# Fitting a minibinder to a DUF3261 protein

The target is a DUF3261 domain-containing protein from Hylemonella gracilis. Its binding site lies mostly on β-strands, where leucines and valines sit among charged and polar side chains, and extends to a proline at the end of the chain.

Target sequence: MSMPRATTLATRCTLGLWVVLLSGCGLLRTTPPADGVGLPPGRAVPAPAQAGDAPLLRLAPGALGRNLALEQRIRIEARDEKGQPLKRQIETLLEVDARTLRVVLLYMGQTAAVLEWDGQRLQETRSVWWPSALRGERILSELQMALWPSAAIRAALTEGWTLDADEQVRVLRQDGVPVIQIRFVDGIREVELRNLREDYHLSIRSLSLDP

Starting minibinder, 70 residues: MIDLYKVYERLLSKGVPSIIAKLIFFRLETKGLSSVEEIVEEMKSVFSKYDPFEEKKNFTRKDLKELVES

Computed backbone of the complex, before any changes:
């Protein structure tokens, strides 16, 4: 008869926030019509496929054009399901060669996931405590958006998406509207990525491990 | 005395993932570790942190000493 008030809040907040943070599928992918509820009911508006998440990049490992081995520290600033500030830090080991991209992802000093991408298939092995909503394909896509050559990224963009890029900045736009901004504070050693649509920020610090 | 690049190569030959072997080499170099005991402890620290999903790297302390001293 009466509904639990906590059930409503908890269900919505838990799922949306974590998916938004790492998977890029959060609030913007299925937000209640962004243009508000007062929209005329008889209007035939296509589902907001055009409004949604930034494209998921799946670039070939070799498209990087070099070998790379990094130890990274990524500080994540986002909002939780209640809109409150959320700060997290993860660490990665990233290795790329012409055939394979590998990521070992750590949270709180424990291995959370291992990603292996060969240009065709993404394999993801996850600890049971690592939230299933935090998907490896989004992690892969954000790493590639920050690290791959802008030409390779542009070639993979679909209709309506553009990338403005130089040595210091990348701006991904949908229909002219900025969605992701990346700033190379010190080349790839220090990168700031801001998702303007999903309202989160990554501060990525990388250290080269090549012997 | 201890050739850290040979330690790195032995790690690879024992099936240690490339990125882990590179991390070990980097840590040993930057910390300037030169004793067998210090190097073994650093290797264990790295394996402990990254081990659960990288493969069955169940190296004992004796295995690691052998890698360093060979």
């Amino acid at each position: 008869m009466s509904m639990p008030r906590a059930t409503t809040l908890a269900t919505r907040c838990t799922l949306g926030l974590w998916v938004v943070l790492l998977s890029g599928c959060g609030l913007l992918r299925t937000t209640p019509p962004a243009d508000g509820v007062g929209l005329p009911p008889g209007r035939a508006v296509p589902a907001p496929a055009q409004a949604g998440d930034a494209p998921l990049l799946r670039l070939a490992p070799g498209a990087l054009g070099r070998n790379l081995a990094l130890e990274q520290r990524i500080r994540i600033e986002a909002r939780d399901e209640k809109g409150q500030p959320l700060k997290r830090q993860i660490e990665t080991l990233l290795e790329v060669d012409a055939r394979t991209l590998r990521v070992v992802l750590l949270y709180m000093g424990q291995t959370a996931a291992v990603l292996e991408w060969d240009g065709q298939r993404l394999q993801e092995t996850r600890s049971v405590w690592w939230p299933s909503a935090l998907r490896g394909e989004r992690i892969l896509s954000e790493l590639q958006m920050a690290l791959w050559p802008s030409a390779a990224i542009r070639a993979a963009l679909t209709e309506g998406w553009t990338l403005d890029a130089d040595e210091q900045v990348r701006v991904l736009r949908q229909d002219g509207v900025p969605v992701i901004q990346i700033r190379f504070v010190d080349g790839i050693r220090e990168v700031e990525l801001r998702n303007l649509r999903e309202d989160y920020h990554l501060s990525i610090r990388s250290l080269s491990l090549d012997p | 005395m201890i050739d850290l690049y040979k330690v790195y190569e032995r790690l690879l030959s024992k099936g240690v993932p490339s990125i882990i072997a590179k991390l070990i080499f980097f840590r040993l170099e930057t910390k300037g570790l030169s004793s067998v005991e210090e190097i073994v402890e650093e290797m264990k620290s790295v394996f402990s942190k990254y081990d659960p999903f990288e493969e069955k790297k169940n190296f004992t302390r004796k295995d690691l000493k052998e890698l360093v001293e060979s």

The binder meets this surface mainly through helix 2 and the loop after helix 3. Every structure and effect described here is computed, not measured. Each candidate is compared with the parent sequence, the best design up to that point.

## The loop and helix 2 over the target's leucines

The first candidate is Tyr50→Arg, at a binder loop residue that rests on target Leu93 and Leu106. It is predicted to bind more weakly and is set aside. No reliable bound arrangement emerges, probably because a charged group is a poor partner for these leucines.

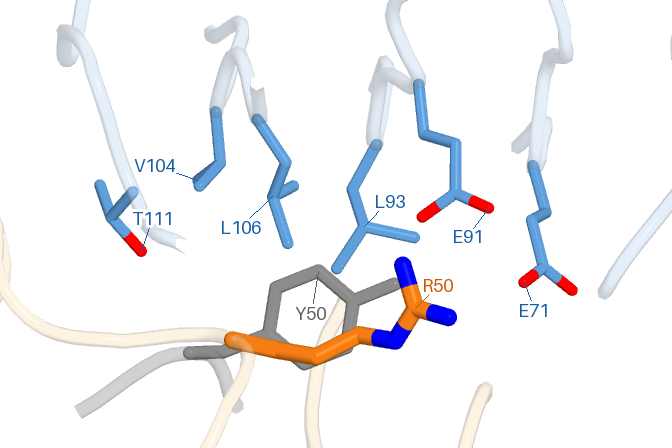
Tyr50→Arg overlaid on the parent's pose near target Leu93 and Leu106, with the old side chain gray, the new one orange and target residues blue. These views use one predicted model apiece and draw its polar contacts as dashes; the discussion ignores those that don't recur across predictions.

Leu23→Tyr + Phe25→His alters helix 2, where Leu23 touches target Leu93 and Leu209, and Phe25 touches target Pro211. The pair is predicted to be advantageous and enters the parent sequence. Both new rings keep those partners, while salt bridges from binder Arg27 to target Glu71 and binder Lys49 to target Glu91 disappear. The contacts do not explain the gain, and neither replacement can be credited alone.

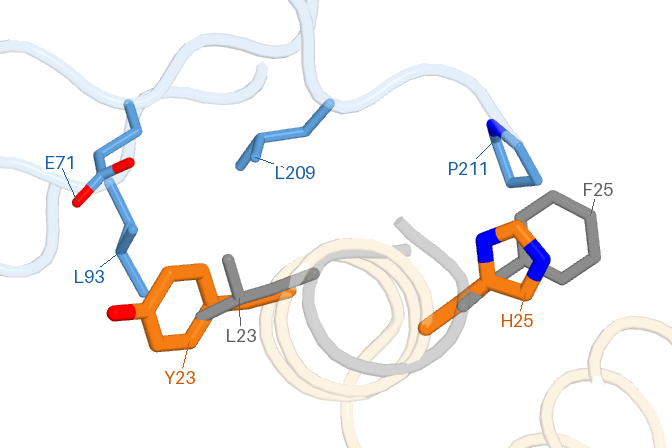
Leu23→Tyr + Phe25→His with target Glu71, Leu93, Leu209 and Pro211.

Ile19→Val shortens a helix 2 residue that lies against target Leu93, Glu95 and Leu209 and hydrogen-bonds to Glu95 through its backbone. Predicted affinity is much lower, so Ile19 stays. The binder can no longer be placed with confidence, which suggests that even one carbon matters to the fit here.

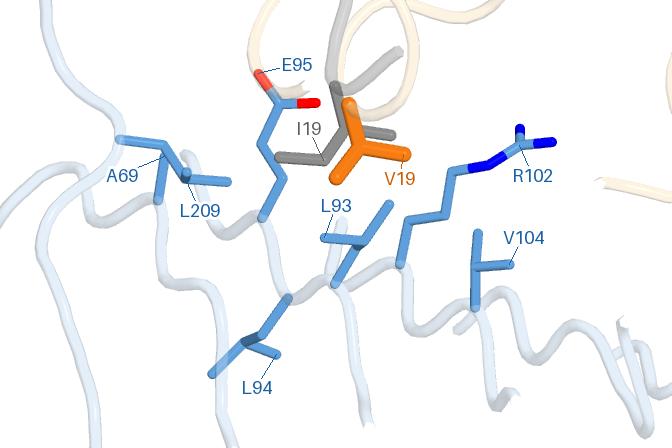
Ile19→Val among target Leu93, Glu95, Val104 and Leu209.

Ser18→Tyr + Tyr23→Val replaces a serine hydrogen-bonded to target Glu95 and the ring lying on target Leu93 and Leu209. The combination is predicted to be severely damaging and is dropped. It has no dependable pose. A bulky ring may not fit where serine sat, although either replacement could contribute.

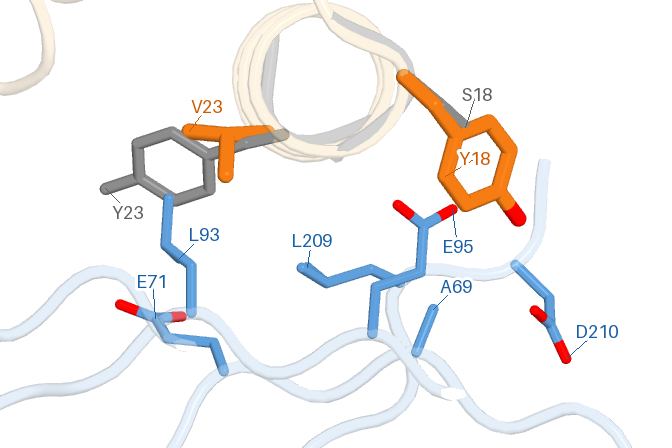
Ser18→Tyr + Tyr23→Val overlaid on the parent's pose, with target Leu93, Glu95 and Leu209.

Tyr23→Val alone removes the same ring from target Leu93 and Leu209. Predicted binding is weaker, and the parent sequence is kept. Valine touches only Leu93, so it seems too short, and the return of the two earlier salt bridges does not compensate. Because this loss is milder than the pair's, Ser18→Tyr probably does harm of its own.

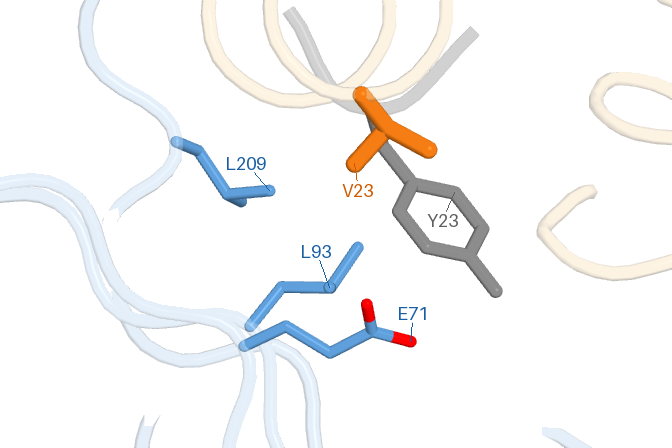
Tyr23→Val beside target Glu71, Leu93 and Leu209.

## Around target Thr111 and Glu95

Pro52→Leu changes a loop residue in contact with target Thr111. This candidate is predicted to bind much more tightly and becomes the parent sequence. Leu52 reaches target Val104 and Val114, a plausible match for its nonpolar side chain. Removing proline may also let the loop settle differently, since neighbouring binder Phe53 now meets a broader stretch of the target.

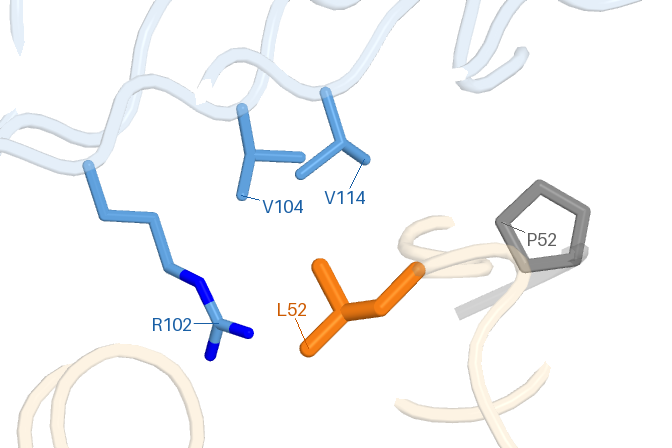
Pro52→Leu with target Arg102, Val104 and Val114, the old binder overlaid on the new pose.

In Ser18→His + Glu54→Asn, the outgoing residues supply a hydrogen bond to target Glu95 and a salt bridge to target Arg102, respectively. The pair is predicted to weaken binding greatly and is not kept. No convincing complex forms. Histidine may crowd Glu95, and asparagine lacks the charge that complements Arg102, but their effects cannot be separated.

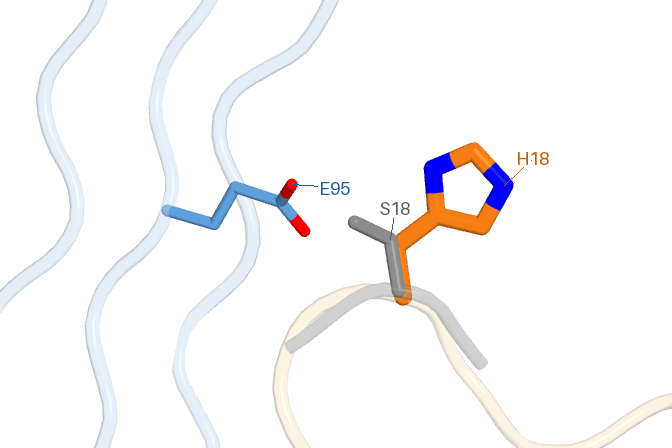
Ser18→His next to target Glu95.

Lys49→Tyr falls at the end of helix 3, where lysine touches target Leu106 and its backbone hydrogen-bonds to target Thr111. The replacement is predicted to be tolerated, with essentially no change, and Lys49 is retained. Tyrosine keeps the Leu106 contact and a backbone bond to Thr111, while packing shifts elsewhere. The backbone may matter more here than the side chain.

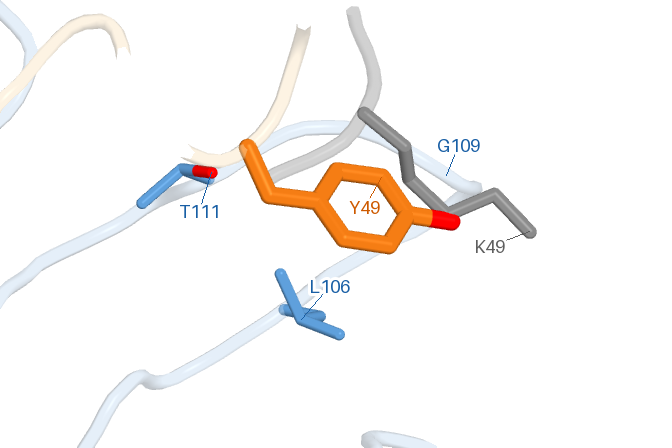
Lys49→Tyr with target Leu106, Gly109 and Thr111.

Phe53→Thr replaces a loop ring that contacts target Thr111, Ala113, Val114 and the stretch from Thr125 to Ser127. Predicted affinity is lower, so Phe53 remains. Threonine only grazes Val114 and is apparently too small to cover this patch.

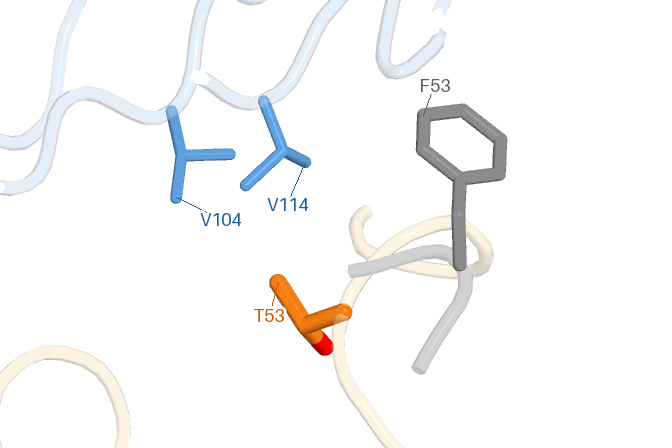
Phe53→Thr near target Val104 and Val114, the old binder overlaid on the new pose.

Back on helix 2, Lys22→Gly removes a side chain that forms a salt bridge with target Glu95 and leans on target Pro211. Predicted binding is far weaker, and the candidate is discarded. Its placement on the target is uncertain. Loss of the charge pair is a likely cause, and glycine may also loosen the helix.

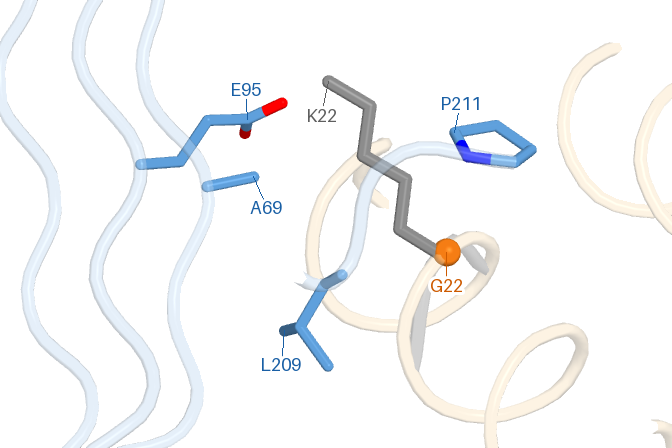
Lys22→Gly overlaid on the parent's pose, with target Glu95, Leu209 and Pro211.

## The loop beside target Val104 and Leu106

Tyr50→Val revisits the loop tyrosine, which now lies across target Leu93, Val104 and Leu106. It is predicted to strengthen binding and is carried forward. Val50 touches only Leu106, but helix 2 adjusts, giving up some contacts and making others: binder Tyr23 hydrogen-bonds to target Glu91, binder Ile19 reaches target Arg102, and binder Phe26 meets target Glu71. Unlike arginine, valine keeps this spot nonpolar, and its compactness may leave the helix room to seat better.

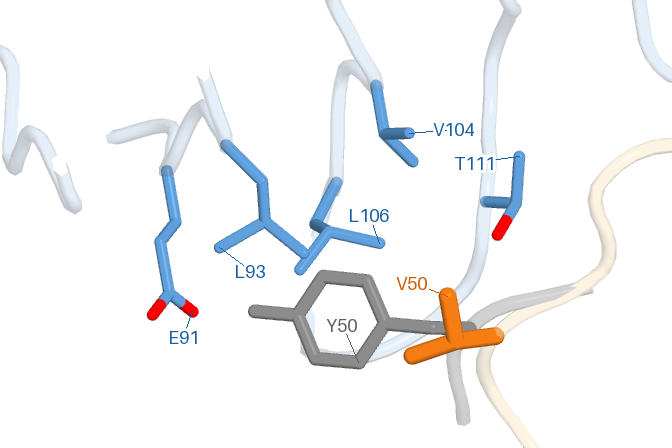
Tyr50→Val with target Glu91, Leu93, Val104 and Leu106.

Leu52→Glu changes a residue that, in this parent sequence, only brushes target Arg102, Val104 and Val114. The candidate is predicted to bind more weakly, so Leu52 stays. Glutamate makes faint contact with target Thr111 and Ser127. Binder Asp51 loses its backbone bond to target Thr111, and binder Glu54 its salt bridge to target Arg102. A charge near the valines probably displaces the loop, so even a lightly touching residue can matter.

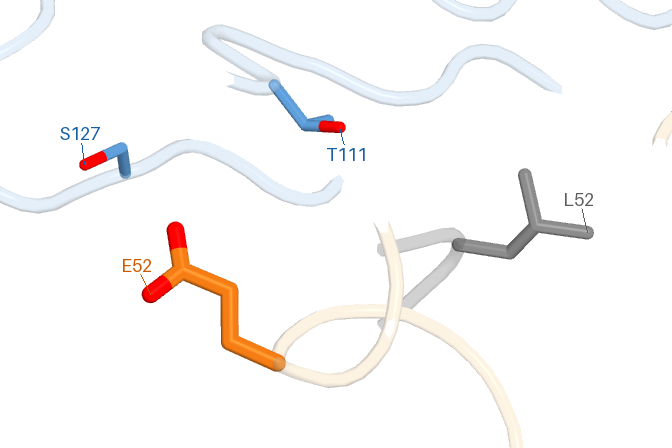
Leu52→Glu with target Thr111 and Ser127, the old binder overlaid on the new pose.

## The helices at the target's C-terminus

Tyr8→Glu replaces a helix 1 ring resting on target Pro211. It is predicted to be highly damaging and is rejected. Glu8 finds no lasting partner, and binder His25 also leaves Pro211. New salt bridges, from binder Lys22 to target Asp210 and binder Lys49 to target Glu91, do not make up the loss. Aromatic rings pack well against proline, and Tyr8 likely helps hold this end of the target.

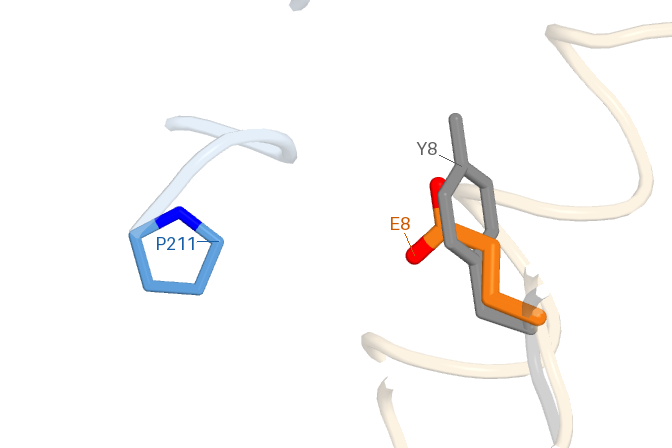
Tyr8→Glu beside target Pro211.

Lys22→Leu puts a nonpolar side chain in place of the lysine paired with target Glu95. Predicted affinity is far lower, and the parent sequence stands. Leucine settles on target Leu209 and Pro211, but the salt bridge is gone, as are the links from binder Tyr23 and Phe26 to target Glu91 and Glu71. Leucine, unlike glycine, suits a helix, so the missing positive charge is the simplest explanation for both results.

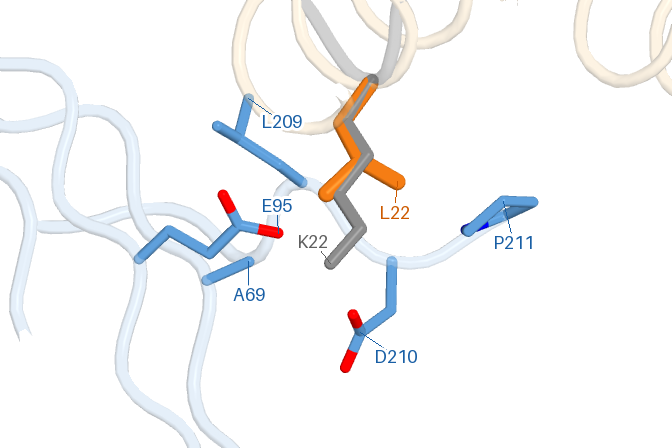
Lys22→Leu with target Glu95, Leu209 and Pro211, the old binder overlaid on the new pose.

## Contacts around target Arg102 and Thr111

Phe53→Trp + Glu54→Asp alters adjacent loop residues. Phe53 covers target Thr111, Val114 and Thr125 through Ser127, while Glu54 pairs with target Arg102 and sits near the like charge of target Glu116. The pair is predicted to weaken binding and is left behind. Neither new residue holds a stable contact, and binder Asp51 loses its bond to target Thr111. Tryptophan may be too large or aspartate too short; this candidate cannot distinguish the two.

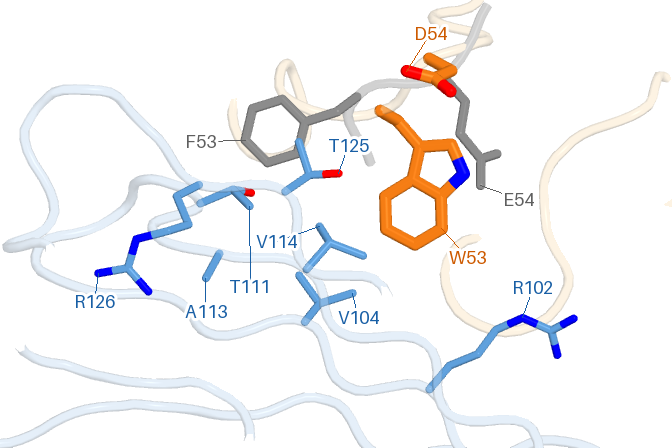
Phe53→Trp + Glu54→Asp with target Arg102, Thr111, Val114, Thr125 and Arg126.

Asp51→Thr changes the loop residue whose backbone hydrogen-bonds to target Thr111. Predicted binding is about the same, and Asp51 is kept. Threonine preserves that bond and also nestles against Thr111, while binder Lys49 loses a backbone bond to the same residue. A main-chain contact presumably leaves some freedom in the side chain.

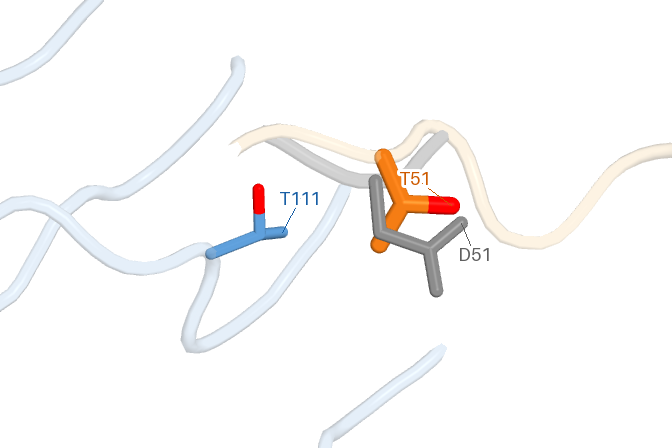
Asp51→Thr next to target Thr111.

Ile19→Lys replaces the helix 2 residue now surrounded by target Leu93, Glu95, Arg102 and Val104. It is predicted to bind much more weakly and is not adopted. No trustworthy pose results, even with Glu95 nearby as a possible charge partner. Together with the valine result, this suggests that the position needs both nonpolar character and sufficient bulk.

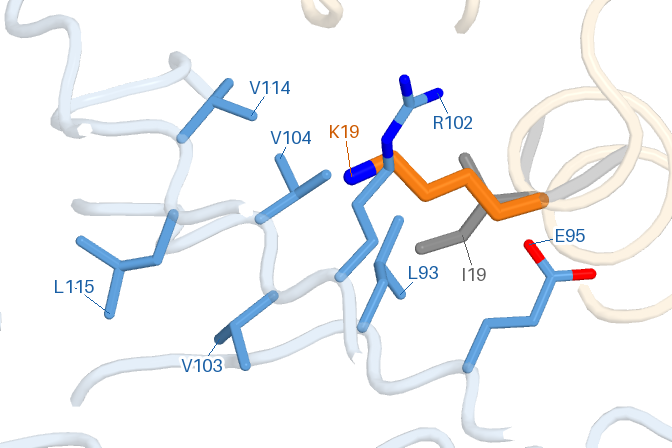
Ile19→Lys overlaid on the parent's pose, with target Leu93, Glu95, Arg102 and Val104.

## The interface as a whole

The best design carries Leu23→Tyr + Phe25→His + Tyr50→Val + Pro52→Leu. Its predicted binding is far stronger than the starting design's, and its interface is modelled with confidence.

Final sequence: MIDLYKVYERLLSKGVPSIIAKYIHFRLETKGLSSVEEIVEEMKSVFSKVDLFEEKKNFTRKDLKELVES

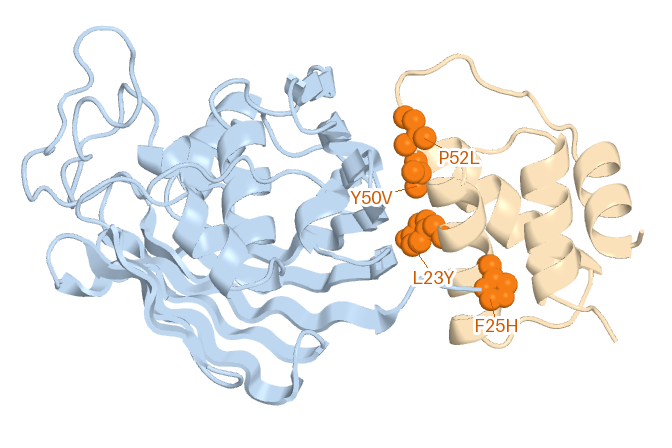
The final complex, with the target pale blue, the binder pale orange and side chains that differ from the start as orange spheres.

On helix 2, the predictions favor a close fit around target Glu95: a small hydrogen-bonding serine at binder position 18, isoleucine at 19 and a positively charged lysine at 22. They also favor a large side chain at 23, where tyrosine spans target Leu93 and Glu91, and an aromatic ring at position 8 of helix 1 against target Pro211. Binder His25 and Phe26 add contacts, though their individual contributions are untested.

In the binder's loop, the preferred pattern is a compact nonpolar residue at 50, leucine at 52 and phenylalanine at 53, probably with glutamate at 54 facing target Arg102. Positions 49 and 51 bond to target Thr111 through their backbones and appear more forgiving.

The predictions argue against charges at binder positions 8, 19, 50 and 52, bulky rings at 18, loss of the charge at 22, and shrinking 19, 23 or 53. Extra salt bridges elsewhere are not expected to repay the loss of well-fitted packing.